# Mutating a minibinder against a MerR-type domain

The target is an HTH merR-type domain-containing protein from Pseudomonadota.

Target sequence: MLPNYLKIGGVAEVLNTTVRTIRYYEEEGLLVPHRTDGGTRLYSKQHIDRLKAILHLADNGFSLEVIGLLGNTRKTCTTGDESSKRVSVIIDNAITDIKEQIAGLDMLKVELLAAKKLVKKCNGCTNTPSSHDCPDCPININLKRIEILNLVWE

Starting binder: MLSRENELFLIFAEELIERGLIPDNIEDPLDFAYDFMKDNPEVFDSVDIDEFDEEVREFVKREKPYFKELKRRR

Structure prediction before any mutation:
């Protein structure tokens, strides 16, 4: 009786992912499923939960290297104390990285809001859109201050 | 329910079975087909993609370079 195991199609369905993605993480050494005598992969709940954690991190921008450190470091340790210390460092670094990413995204949001405010000053404008024909418009004089506008303007 | 990408993978595997390119007594066609295509990407050259529905044809066009690249790296 195999009610606690899923085949690869079932795993892909439950986790809303693809066979390709599941096989990728297996090839990278992050997942080692069980096999039937015929060679078919069988995934336990533990395999599925591990894959779910991998997908969660990957979806949030973590590299394969960081995911690998999180997934494989404990098994290289000889005591729970060693594991706790080494994994805590990996988690702390991951938290630091995500904090920096959040800060960068917040700064980008502020810049986009400022850019939008300036772009709205062109509402109703009948000039041909070019830096050549609008040398003194609010957007043109703010290009150094609001970097994103250099992509929009020109 | 399988995503459409995984369904297309299974549909293609069943087409290979129908054409006799892989056995029809396989325990899990989806699992087997992935390994088979990984190991034998030339199978994509053995089928006339014009024989497939448009959606399956687009799947084949997308998957062929992926599996050929995987074998080339071995």
């Amino acid at each position: 009786m195999l009610p606690n195991y899923l085949k690869i199609g079932g795993v892909a369905e439950v986790l809303n992912t693809t066979v390709r993605t599941i096989r990728y993480y297996e090839e990278e050494g992050l997942l080692v499923p069980h096999r039937t005598d015929g060679g078919t992969r069988l995934y336990s709940k533990q395999h599925i939960d591990r894959l779910k954690a991998i997908l969660h991190l990957a979806d949030n921008g973590f590299s394969l290297e960081v995911i690998g450190l999180l997934g494989n470091t404990r098994k290289t340790c000889t005591t729970g104390d060693e594991s706790s210390k080494r994994v805590s460092v990996i988690i702390d670094n991951a938290i630091t990285d995500i904090k920096e990413q959040i800060a960068g995204l917040d700064m980008l949001k502020v810049e986009l809001l400022a850019a939008k405010k300036l772009v709205k000053k062109c509402n109703g404008c009948t000039n041909t859109p070019s830096s050549h024909d609008c040398p003194d418009c609010p957007i043109n004089i703010n290009l150094k201050r609001i970097e994103i506008l250099n992509l929009v303007w020109e | 329910m399988l995503s459409r990408e995984n369904e297309l993978f299974l549909i293609f595997a069943e087409e290979l079975i129908e054409r006799g390119l892989i056995p029809d007594n396989i325990e899990d066609p989806l699992d087997f087909a992935y390994d088979f295509m990984k190991d034998n990407p030339e199978v994509f050259d053995s089928v006339d993609i014009d024989e497939f529905d448009e959606e399956v044809r687009e799947f084949v066009k997308r998957e062929k370079p992926y599996f050929k690249e995987l074998k080339r790296r071995r």

All structures here are computer models, and every effect on binding is predicted from them rather than measured.

## 1. Pro29 to Ile

Changing binder Pro29 to Ile lowers predicted affinity. Neither side chain touches the target consistently, so contacts do not explain the loss. Proline often suits the start of a helix, and here it may help shape helix 2. The starting binder remains the current lead.

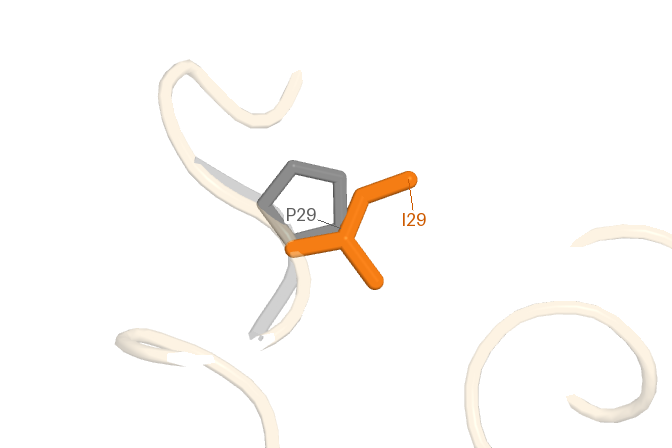
Pro29 to Ile, with no target residue in range; close-ups show old side chains in gray, new ones in orange and target residues in blue. Throughout, dashed lines are the polar contacts of just the one model drawn; a bond that most other predictions lack is treated as absent in the text.

## 2. Asn6 to Ser, Tyr34 to Phe, Glu63 to Leu

Predicted affinity is far lower for this triple mutant, which cannot be placed reliably on the target. In the current lead, Asn6 hydrogen-bonds to the backbone of target Thr17 and Val19, Tyr34 rests against target Val19 and Arg23, and Glu63 forms a salt bridge with target Arg20. The mutations shorten the first side chain, remove a hydroxyl from the second and neutralize the third. Any of these could contribute.

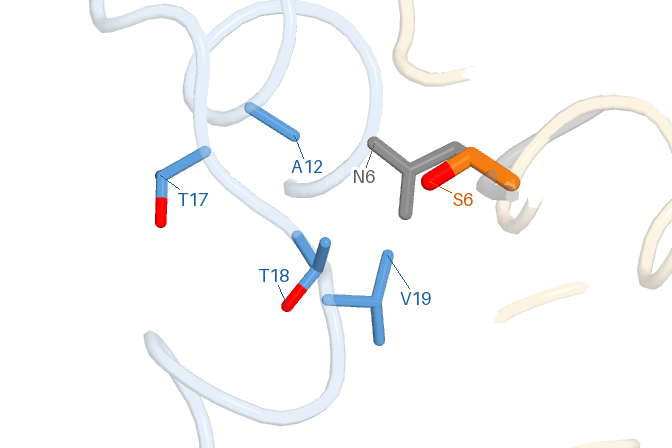
Asn6 to Ser, overlaid on the earlier pose, beside target Ala12, Thr17, Thr18 and Val19.

## 3. Leu2 to Phe, Glu5 to Tyr, Glu27 to Lys

Together, these mutations have a negative predicted effect. Leu2 lies against target Gly9 and Glu13, whereas Phe2 only grazes Glu13. Tyr5 keeps contact with target Thr18 and Arg20 but cannot reproduce the salt bridge to Arg20. In the binder's loop, Lys27 loses the hydrogen bonds to target Thr36 and Thr40. A new salt bridge from binder Arg73 to target Glu28 apparently fails to compensate.

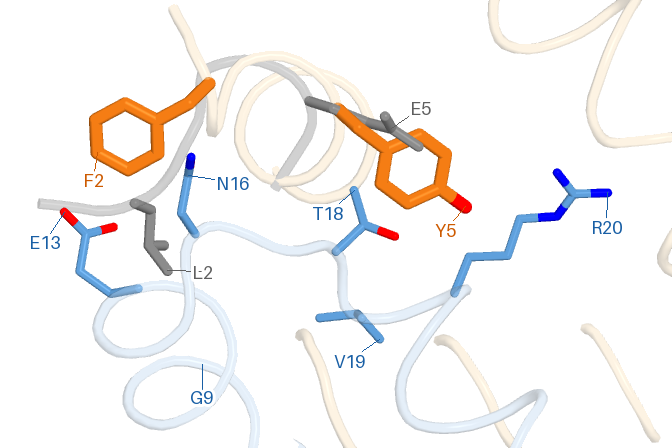
Glu5 to Tyr and Leu2 to Phe, with target Gly9, Glu13, Thr18 and Arg20.

## 4. Met37 to Leu

With Leu in place of Met37, predicted affinity is higher, and this mutant becomes the current lead. Neither residue at this helix 2 position has a stable target contact, and binder Glu5 even loses its salt bridge to target Arg20. The benefit may be indirect, perhaps from the less flexible leucine steadying the helix.

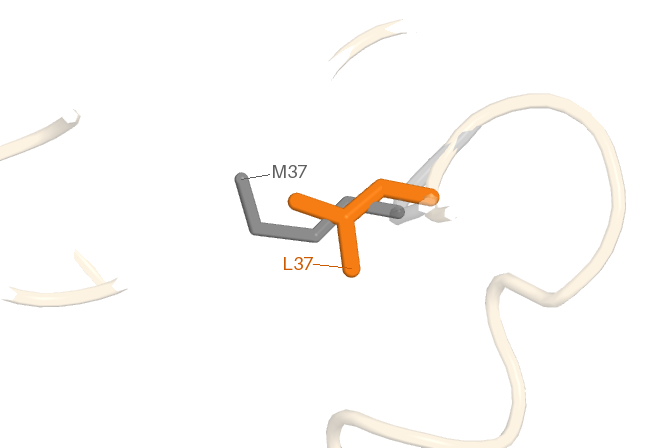
Met37 to Leu, with no target residue near enough to show.

## 5. Tyr66 to Glu

The predicted effect of Tyr66 to Glu is negative. From helix 4, the tyrosine lies against target Arg20, while glutamate makes only glancing contact. An aromatic ring offers a broad surface to an arginine side chain, which seems more useful here than an opposite charge.

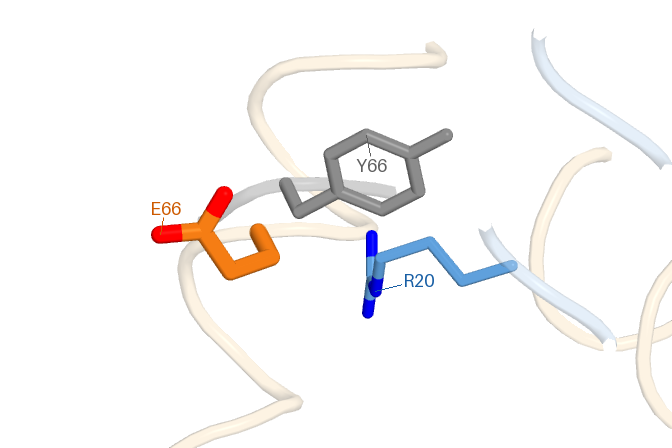
Tyr66 to Glu beside target Arg20.

## 6. Ser3 to Asn

Replacing Ser3 with Asn raises predicted affinity. At the start of helix 1, serine brushes target Thr17 and Thr18, and the larger asparagine also reaches Asn16. Its amide may suit this polar loop, although such light contacts are a weak explanation. Asn3 joins Leu37 in the current lead.

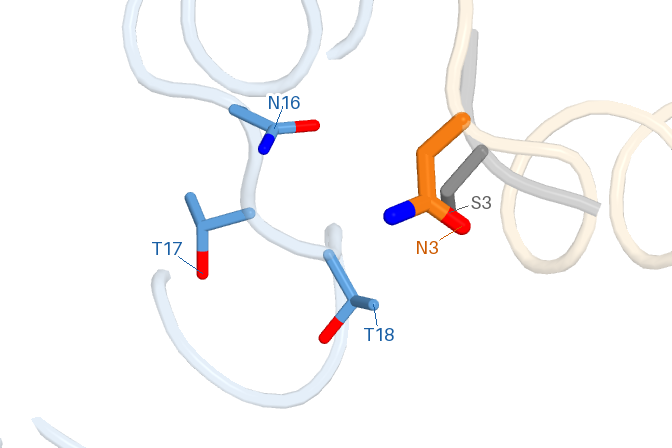
Ser3 to Asn near target Asn16, Thr17 and Thr18.

## 7. Phe9 to Leu, Leu30 to Tyr, Arg62 to Lys

This combination gives much lower predicted affinity. Binder positions 9 and 30 both still touch target Val19, and Tyr30 extends to target Gly9. Lys62 sits near the like-charged target Arg20, where Arg62 has no lasting contact. Binder Glu5 and Tyr34 gain contacts with Arg20, so more contacts need not mean a better design. A poorer fit around Val19 and charge repulsion are both possible causes.

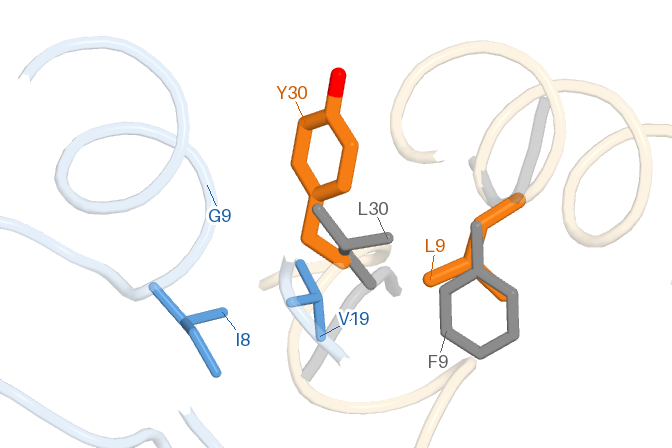
Leu30 to Tyr and Phe9 to Leu around target Ile8, Gly9 and Val19.

## 8. Asp24 to Glu, Phe32 to Tyr, Phe59 to Tyr

The predicted effect is positive, and all three mutations pass into the current lead. They lie in a loop, helix 2 and helix 4, respectively, and none contacts the target consistently before or after. Binder Glu27 gains a backbone hydrogen bond to target Lys7, while binder residues 27, 28 and 31 lose packing against target Thr36, Thr40 and Ile8, respectively. The binder may settle a little differently, but no single mutation can be credited.

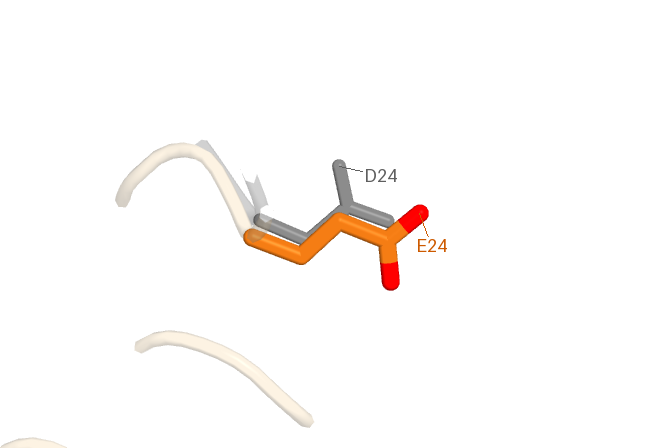
Asp24 to Glu, with no target residue in range.

## 9. Asp53 to Glu

Predicted affinity is essentially unchanged by Asp53 to Glu. This loop position keeps its charge and stays clear of the target. Binder Lys38 gains packing against target Glu27 without evident benefit, and the current lead stands.

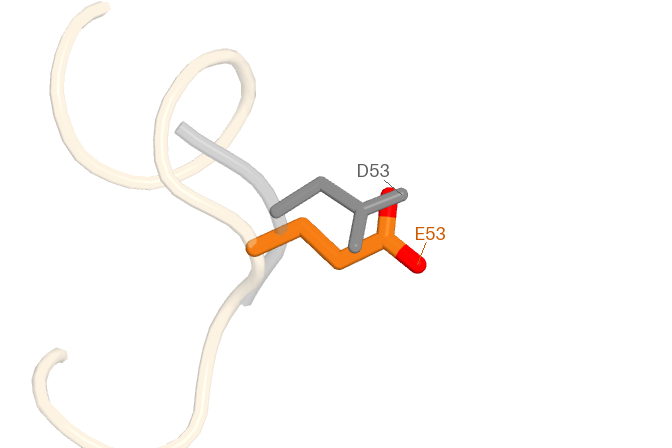
Asp53 to Glu, with no target residue nearby.

## 10. Tyr66 to Asp

Aspartate at position 66 lowers predicted affinity. It retains contact with target Arg20 and adds a salt bridge, although binder Glu27 loses its backbone hydrogen bond to target Lys7. Both acidic replacements fall short of tyrosine, suggesting that the ring provides something a charge pair does not.

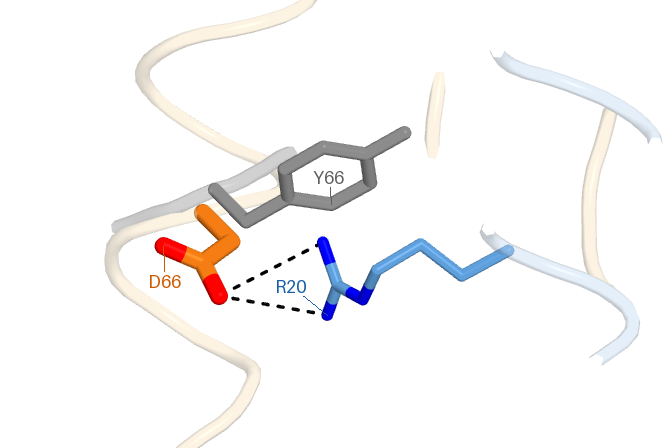
Tyr66 to Asp beside target Arg20.

## 11. Glu18 to Lys, Phe52 to Leu, Glu54 to Pro

The predicted effect of this mutant is neutral, and it is not kept. The positions, in helix 1, a loop and helix 4, have no stable target contacts in either form, which may explain why even a charge reversal is tolerated. Binder Glu27 again loses its bond to target Lys7, while binder Lys38 gains packing against target Glu27.

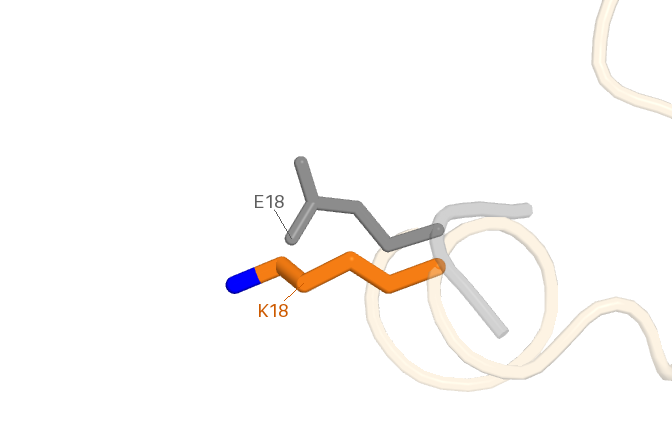
Glu18 to Lys, with no target residue close enough to draw.

## 12. Phe52 to Leu

Alone, Phe52 to Leu leaves predicted affinity about the same, and the current lead stays. Neither loop side chain engages the target. The backbone bond from binder Glu27 to target Lys7 disappears here too, so it is probably dispensable.

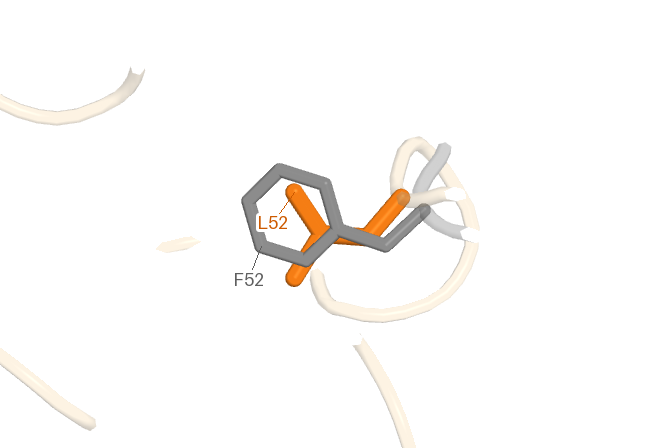
Phe52 to Leu, with no target residue in range.

## 13. Leu2 to Met, Ile26 to Pro, Asp53 to Glu

Predicted affinity drops sharply, and no dependable binding pose emerges. None of these loop residues holds a target contact in the current lead. Proline restricts the backbone, however, and at position 26 it could distort the loop carrying binder Glu27 and Asp28.

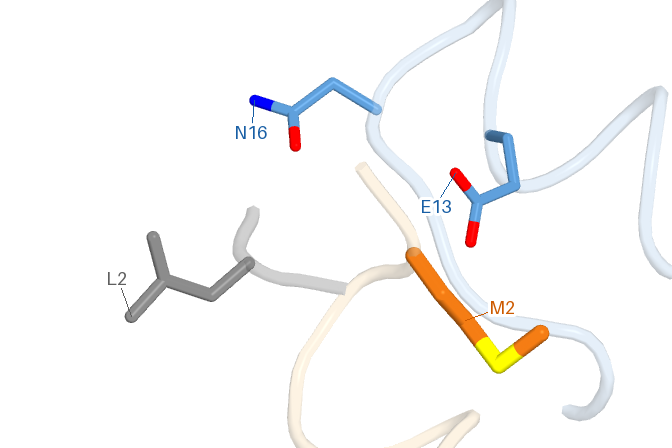
Leu2 to Met, superimposed on the earlier pose, near target Glu13 and Asn16.

## 14. Leu2 to Met

By itself, Leu2 to Met has a negligible predicted effect and is not adopted. Methionine only skims target Glu13, where leucine now has no consistent contact. Since Asp53 to Glu is also neutral alone, Ile26 to Pro is the likeliest cause of the previous loss, though it is not tested separately.

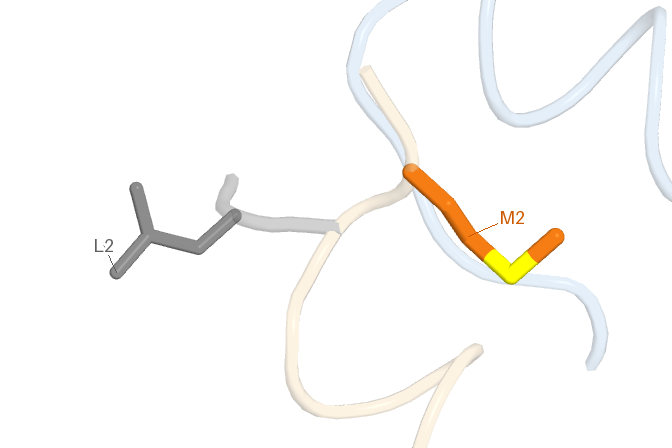
Leu2 to Met, with the old binder overlaid on the new pose and no target residue in range.

## 15. Lys38 to Glu

Lys38 to Glu has a strongly negative predicted effect. The helix 2 lysine forms a salt bridge with target Glu27 while sitting near the positive target Arg23. Glutamate reverses this arrangement, pairing with Arg23 and facing a like charge in Glu27. Packing also shifts, with binder Phe9 leaving target Val19. Pairing with target Glu27 appears to matter more, perhaps because binder Asp35 already serves Arg23.

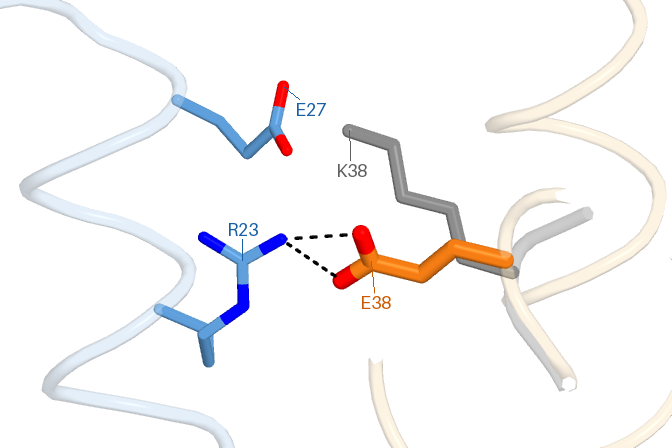
Lys38 to Glu with target Arg23 and Glu27.

## 16. Asn3 to Arg, Leu30 to Phe, Asp35 to Ser

This mutant has far lower predicted affinity, and its position on the target is uncertain. In the current lead, Asn3 brushes target Asn16, Leu30 meets target Val19, and Asp35 bridges target Arg23 and Arg41. Serine cannot form those salt bridges, and phenylalanine may crowd Val19, but the three effects cannot be separated.

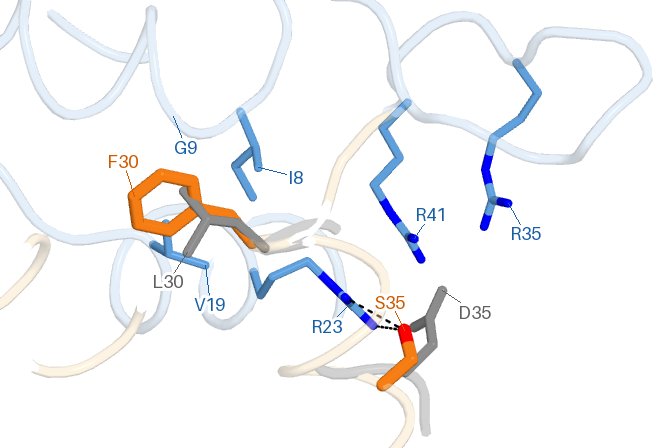
Leu30 to Phe and Asp35 to Ser, with target Val19, Arg23 and Arg41.

## 17. Lys38 to Phe

Predicted affinity is lower with Phe at position 38. The ring just grazes target Arg23 and gives up the salt bridge to target Glu27, while binder Phe9 again leaves target Val19. Removing the repulsion from Arg23 seems not to repay the lost bridge. The loss is milder than with glutamate, plausibly because no new repulsion arises.

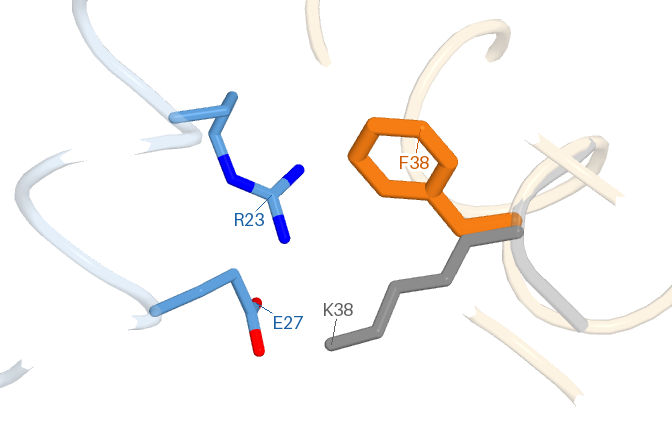
Lys38 to Phe with target Arg23 and Glu27.

## 18. Glu27 to His

Changing binder Glu27 to His gives a negative predicted effect. Glutamate hydrogen-bonds to target Thr36 and Thr40 and makes a backbone bond to target Lys7. Histidine keeps none of these, and neighboring Asp28 loses its contact with Lys7. A carboxylate seems well suited to the two threonines, consistent with Lys27 also losing these bonds in mutant 3.

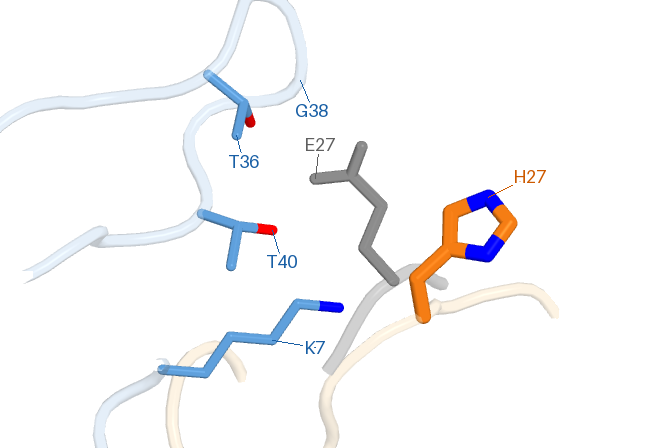
Binder Glu27 to His near target Lys7, Thr36, Gly38 and Thr40.

## The resulting design

The best design is mutant 8, which carries Ser3 to Asn, Asp24 to Glu, Phe32 to Tyr, Met37 to Leu and Phe59 to Tyr. Its predicted affinity is far higher than the starting binder's, and its interface is modelled with confidence.

Final binder: MLNRENELFLIFAEELIERGLIPENIEDPLDYAYDFLKDNPEVFDSVDIDEFDEEVREYVKREKPYFKELKRRR

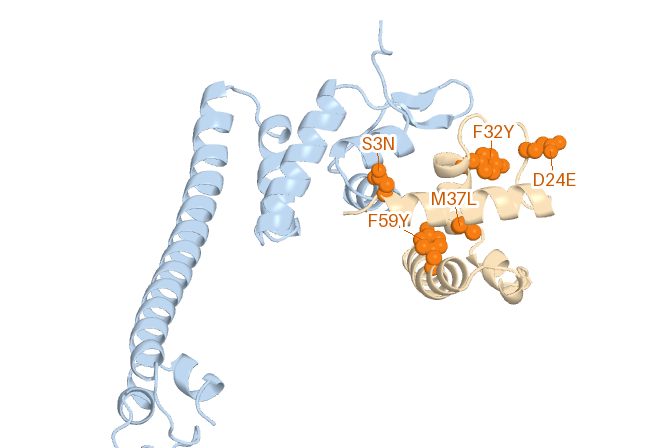
The final complex, with the target in pale blue, the binder in pale orange and the side chains that differ from the start as orange spheres.

## What this target favors in a binder

The predictions favor acidic partners for the target's arginines: binder Asp31 for Arg41, Asp35 for Arg23 and Arg41, and Glu63 for Arg20. Binder Tyr34 and Tyr66 add aromatic surfaces against Arg23 and Arg20, respectively. Phe9 and Leu30 provide hydrophobic cover for target Val19, and the amide of Asn6 bonds to the backbone beside it. Single mutations most directly support binder Tyr66, Lys38 opposite target Glu27, and binder Glu27 at target Thr36 and Thr40.

The models disfavor acids at binder positions 38 and 66, Phe at 38, His at 27 and Ile at 29. Aromatics at 30 and proline at 26 are also suspect, though they appear only in combinations. The predicted gains come from modest changes at the edge of the interface or away from it, with the central contact residues preserved.